# A minibinder on the helical face of acyl carrier protein

The surface this binder covers is mostly helical, a patch of leucine, valine and methionine side chains bordered by acidic residues. It belongs to an acyl carrier protein from Alphaproteobacteria. The binder, a 68-residue miniprotein, meets it with two helices.

Target sequence: MSDITERVIKVVVDNMGVYPDQVTPEASFLKDLGGDSLDVVELVMALEDEFGITISDEDVAQITTVQDAILYVESARPN

Starting binder sequence: QFSKGENAEIRKEARPRFRRESADEIAALDRLLALIGSPEEADKQRRHTLMIWLRAFVDRVKAEIAAQ

The predicted pose of the binder on its target:
Amino acid sequence: MSDITERVIKVVVDNMGVYPDQVTPEASFLKDLGGDSLDVVELVMALEDEFGITISDEDVAQITTVQDAILYVESARPN
Amino acid sequence: QFSKGENAEIRKEARPRFRRESADEIAALDRLLALIGSPEEADKQRRHTLMIWLRAFVDRVKAEIAAQ
């Protein structure tokens, strides 16, 4: 499991109050993990702080699943 | 400035405060969004607006702490 993947899962667990085994790549933040729009916004802010990135409002709309978040962070991180 | 751990704690403490203190504003937003015929577009607008509001709220909380 990659460092980014582990860190994303931890942020999701910590911010959404779910168990780690619920946080699969296919899991939808809204449909599967019990979040509402505000929970997703708070999660996005937590990801920004964890990885030192800024996620635009347009890009937030594209982040639906745990895998979407992982791929976004992988592409956005300065190396 | 705040470490990653301090930022996480500030956000966790700010979440229930934001929901409580902005409840009337969020309800007004939801009434306006109900006029949008597409649930998907309404949700995108809700996330967009709440992101702006919550970022500003968290910044104010951080400024309050830094001023202590």
């Amino acid at each position: 499991m990659s460092d980014i993947t582990e860190r994303v899962i931890k942020v999701v667990v910590d911010n959404m109050g779910v168990y780690p085994d619920q946080v699969t790549p296919e899991a939808s933040f809204l449909k599967d993990l019990g979040g509402d729009s505000l929970d997703v916004v708070e999660l996005v802010m937590a990801l920004e702080d964890e990885f030192g990135i800024t996620i635009s409002d347009e890009d937030v709309a594209q982040i639906t699943t745990v895998q979407d978040a992982i791929l976004y962070v992988e592409s956005a991180r300065p190396n | 400035q705040f470490s990653k751990g301090e930022n996480a704690e500030i956000r966790k403490e700010a979440r229930p405060r934001f929901r409580r203190e902005s409840a009337d504003e969020i309800a007004a937003l939801d009434r306006l969004l109900a006029l949008i015929g597409s649930p998907e577009e309404a949700d995108k607008q809700r996330r967009h607006t709440l992101m702006i509001w919550l970022r500003a709220f968290v910044d104010r909380v951080k400024a309050e702490i830094a001023a202590q």

All structures and outcomes here are computed rather than measured, so real binding may differ. Each round makes one mutation in the current lead, the best binder so far, and compares the variant with that lead.

## The hydrophobic patch and its border

Round 1. Binder M51, on the second helix, rests against target V41, V44 and V60. What happens with M51→H?

Prediction: The mutation is harmless, and the starting design remains the lead. Histidine keeps V41 and V60, loses V44 and hydrogen-bonds to target D57, which binder I52 now touches too. The polar gain may offset the lost hydrophobic contact.

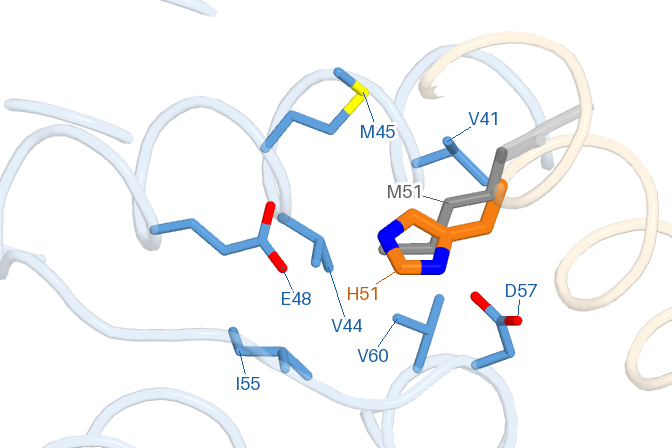
M51→H, with the old side chain in gray, the new one in orange, and target residues including V41, V44, D57 and V60 in blue. Only one of the repeated predictions is pictured each time, with dashes for its possible hydrogen bonds; only those that persist from model to model count as bonds in the text.

Round 2. Binder R47 touches target S37 and A61 and hydrogen-bonds to the backbone of V60. How does R47→W fare?

Prediction: This change is harmful, so arginine stays. Tryptophan lies against target S37, V40 and V60, without the backbone bond or the A61 contact. Its bulky rings may fit too poorly here to repay what is lost.

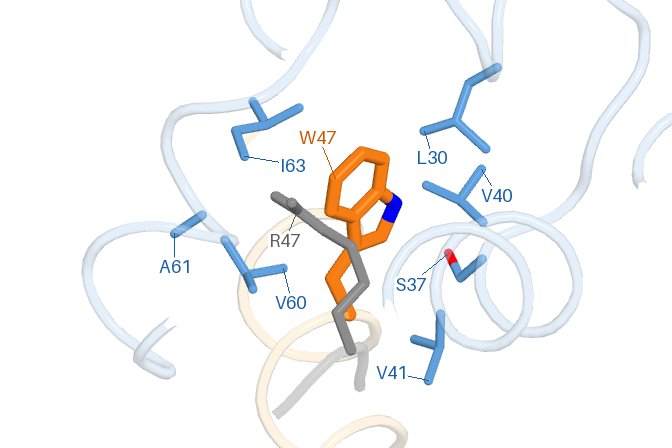
R47→W near target S37, V40, V60 and A61.

Round 3. Binder L54 sits against target V41, E42 and M45. What does L54→M do?

Prediction: Methionine is harmless, and the lead is unchanged. It touches only target V41, so the contacts alone do not explain why the design holds level.

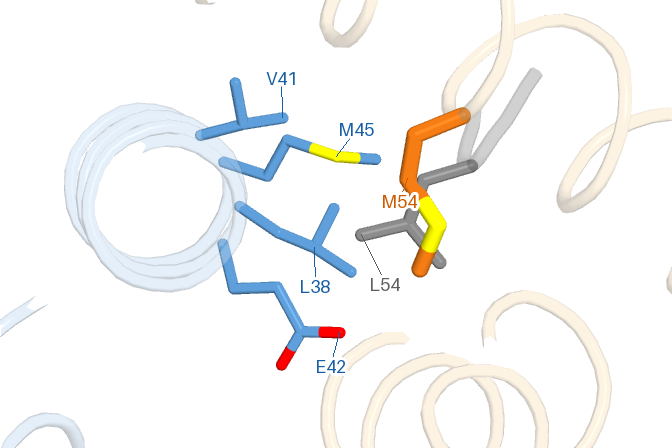
L54→M beside target L38, V41, E42 and M45.

## Around target L38 and M45

Round 4. On the first helix, binder R19 forms salt bridges with target D36 and D39 and touches L38. What should we expect of R19→L?

Prediction: The mutation is very helpful, and this variant becomes the lead. Leucine gives up the salt bridges and keeps target L38, which binder R15 now also touches. Farther away, binder N7 gains a hydrogen bond to target D49, binder R47 gains one to the backbone of target I63, and binder K4 is no longer near the like charge of target R7.

A compact hydrophobic neighbour probably suits L38 better. Exposed salt bridges often add little, because water already satisfies the charges well.

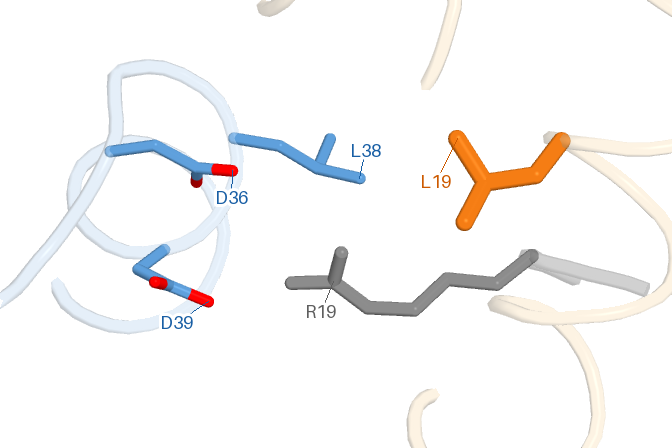
R19→L with target D36, L38 and D39.

Round 5. Binder V58 leans on target M45. How does the design respond to V58→H?

Prediction: The swap is harmless but is not carried forward. Histidine still meets M45, while binder R47 gains contact with target V41 and binder F18 loses target L38. Position 58 seems able to accept a larger, more polar side chain.

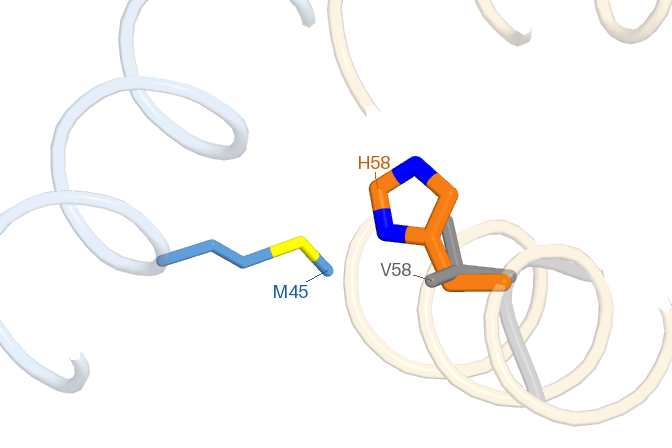
V58→H next to target M45.

Round 6. With binder V58 still against target M45 in the current lead, what about V58→M?

Prediction: This too is harmless, and valine stays. Methionine finds no lasting contact with the target, which suggests that this position contributes little to the modelled binding.

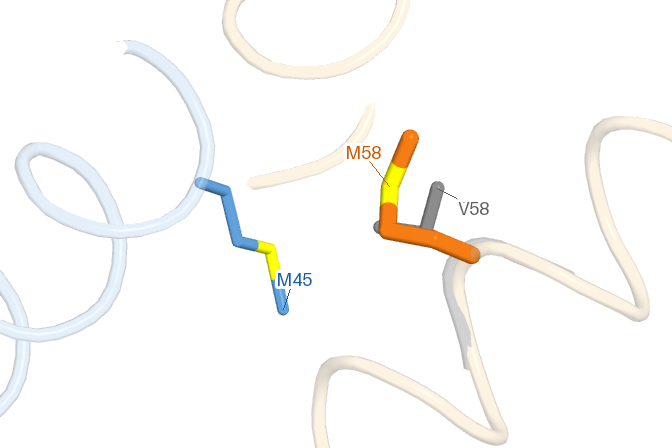
V58→M next to target M45.

Round 7. Binder R15 lies along target L38 and E42 and makes salt bridges with D39 and E42. What follows from R15→H?

Prediction: Histidine is very harmful here, and the lead keeps R15. The new side chain touches only target E42, the salt bridges disappear, and binder N7 loses its hydrogen bond to target D49. Shorter and mostly uncharged, histidine probably cannot span these acids as arginine does. Compare position 19: arginines a helical turn apart can differ greatly in value.

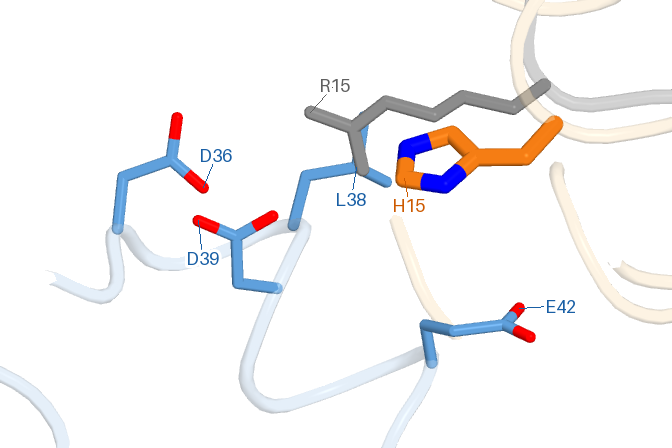
R15→H among target D36, L38, D39 and E42.

Round 8. In the current lead, binder L54 contacts target V41 and M45. Where does L54→F take the design?

Prediction: The mutation is helpful and joins the lead. Phenylalanine reaches target L38 and E42 as well as V41 and M45, and binder R15 adds a salt bridge to target D36. The broad, rigid ring likely covers the patch more fully than leucine or methionine can.

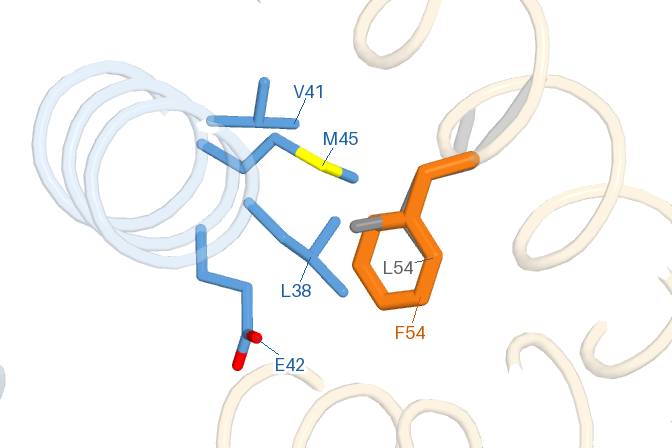
L54→F facing target L38, V41, E42 and M45.

## The ends of the interface

Round 9. Near the start of the first helix, binder K4 touches target D49 and forms a salt bridge with E50. What is the effect of K4→N?

Prediction: It is harmless, leaving the lead as it is. Asparagine stays against target D49 and hydrogen-bonds to its backbone. That bond may stand in for the salt bridge, or neither may matter much.

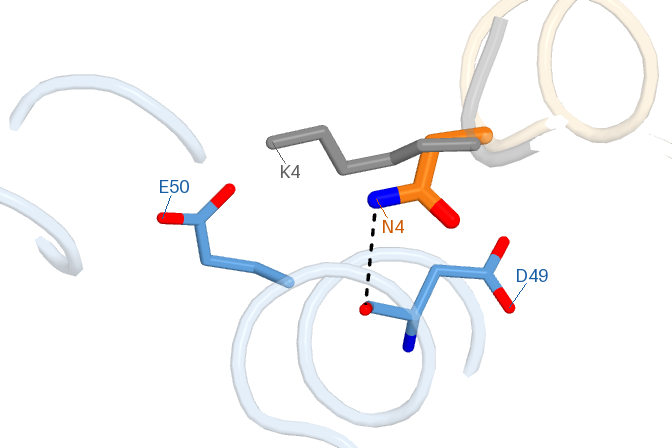
K4→N beside target D49 and E50.

Round 10. Binder R47 now contacts target S37, V40 and A61 and hydrogen-bonds to the backbone at V60, A61 and I63. How does R47→F compare?

Prediction: Phenylalanine is harmless, though the lead retains arginine. The ring settles among target L30, V40, V41, V44 and V60. The backbone bonds go, as do the bond from binder D43 to target S37 and the packing of binder R15 and H48 against target E42 and D57, respectively.

New hydrophobic contact plausibly compensates. Tryptophan, tried in an earlier lead, does not reach target L30, V41 or V44, which may explain why the two rings fare differently.

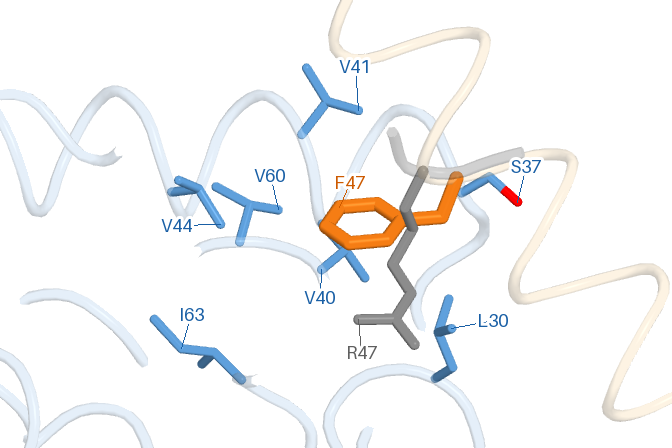
R47→F among target L30, V40, V41, V44 and V60.

## Across target V41 and L38

Round 11. Binder M51 currently touches target V41, M45, D57 and V60. What comes of M51→S?

Prediction: Serine is helpful, and the lead takes it on. It keeps target V41, D57 and V60 and hydrogen-bonds to D57. Binder R55 gains contact with target M45, and binder R47 trades its bond to the backbone of target I63 for one to T64.

Histidine also bonds to D57, with no benefit in the starting design, so that bond is unlikely to be the whole reason. Serine's small size may let its neighbours settle better.

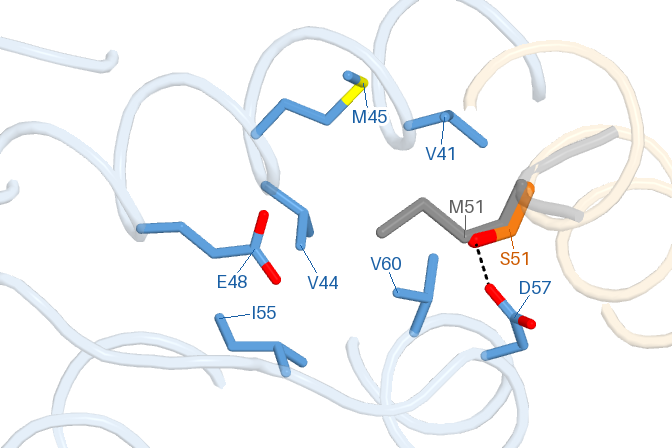
M51→S with target V41, M45, D57 and V60.

Round 12. Binder F54 spans target L38, V41, E42 and M45. How does F54→D play out?

Prediction: The change is very harmful, and phenylalanine remains. Aspartate touches only target V41 and brings its negative charge close to E42. Binder R47 loses its bonds to target V60 and T64, and binder V58 parts from target M45. Charge repulsion and an uncovered hydrophobic patch probably both contribute.

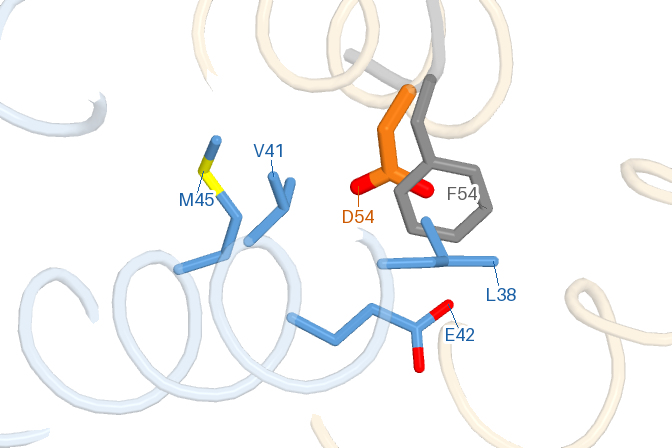
F54→D facing target L38, V41, E42 and M45.

Round 13. Binder L19 rests on target L38. What does L19→M bring?

Prediction: The exchange is harmless, and leucine stays in the lead. Methionine holds the same contact, although binder R47 loses its bond to target T64. Either uncharged, hydrophobic side chain appears to serve here.

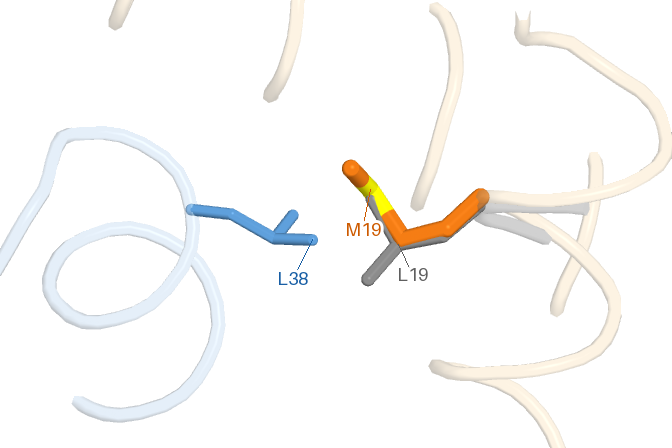
L19→M against target L38.

Round 14. Next door, binder F18 also meets target L38. What if the mutation is F18→M?

Prediction: Methionine is again harmless and is not adopted. It keeps L38, while the bond from binder R47 to target T64 drops away. This contact does not seem to require an aromatic ring.

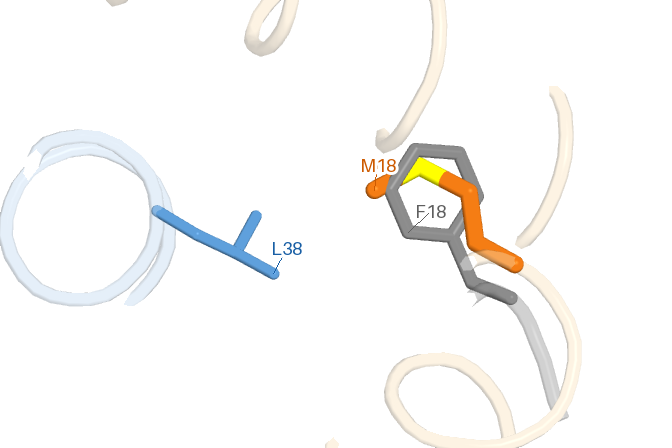
F18→M against target L38.

## The polar rim at target S37 and D57

Round 15. Binder H48 lies against target D57 and E58. How does H48→L affect the design?

Prediction: Leucine is harmless, and the lead stands. It touches the same acids, while binder K44 gains a hydrogen bond to target Q62 and binder R47 loses its bond to target T64. Histidine's polar ring is apparently dispensable.

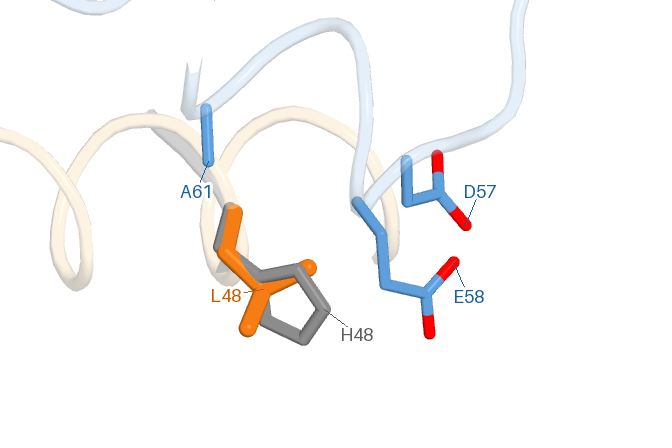
H48→L near target D57, E58 and A61.

Round 16. Binder R46 contacts target S37. What results from R46→L?

Prediction: The mutation is harmless, with no change of lead. Leucine still meets S37, and binder K44 touches and hydrogen-bonds to target Q62. Binder D43 loses its bond to target S37, and binder R47 its bonds to target V60 and T64. These shifts may balance, and the charge at position 46 seems unnecessary.

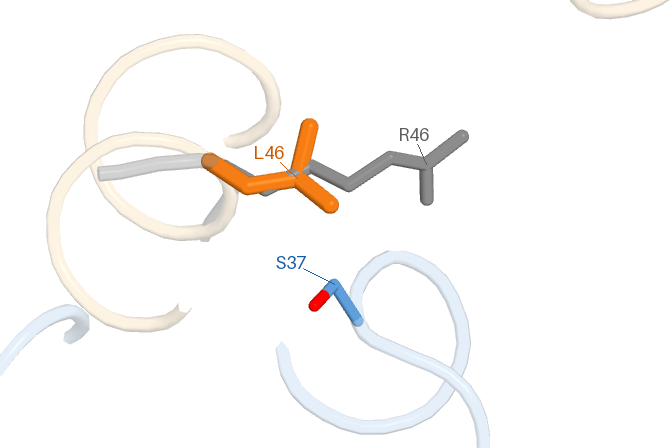
R46→L beside target S37.

Round 17. Binder I52 sits against target D57. What do we get from I52→N?

Prediction: Asparagine is harmless, and the lead keeps isoleucine. A hydrogen bond to D57 replaces the packing, and binder R47 loses its bond to target T64. The new bond may be worth little more than the bonds to water it displaces.

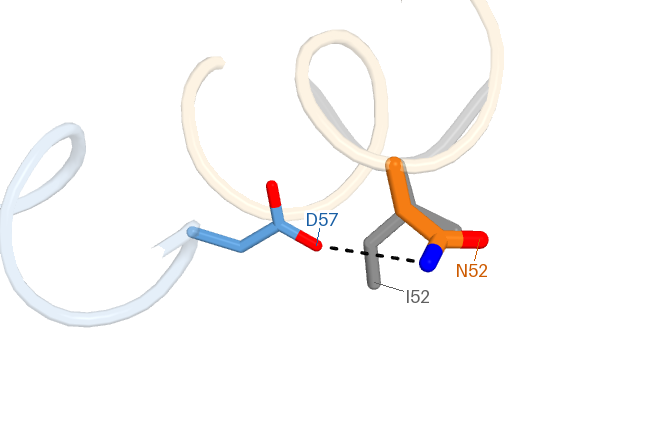
I52→N beside target D57.

## The whole interface

The best design carries R19→L, L54→F and M51→S. It is predicted to be far better than the start, and its interface is modelled with confidence.

Final binder sequence: QFSKGENAEIRKEARPRFLRESADEIAALDRLLALIGSPEEADKQRRHTLSIWFRAFVDRVKAEIAAQ

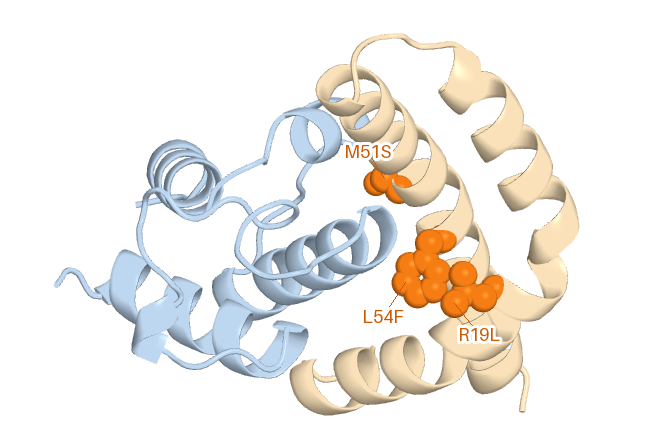
The final complex, with the target in pale blue, the binder in pale orange, and the changed side chains L19, S51 and F54 as orange spheres.

The predictions favor hydrophobic cover over target L38, V41 and M45. At binder position 54, phenylalanine does best of the residues tried. At position 19, leucine or methionine suits target L38, and at position 51 the preference is for a small, polar serine beside target V41 and D57.

Around that centre, the predictions favor a long, positive side chain at binder position 15, reaching target D39 and E42. Binder position 47 accepts either arginine, bonded to the target backbone, or phenylalanine, tucked among hydrophobic residues. Binder positions 4, 18, 46, 48, 52 and 58 tolerate the substitutions tried. Binder R11 and R55 also form salt bridges with the target's acids, but their importance is untested.

The choices the predictions disfavor in the binder are a negative charge at 54, histidine at 15, tryptophan at 47 and arginine at 19. Even on this acidic target, a positive charge is expected to help only in the right place.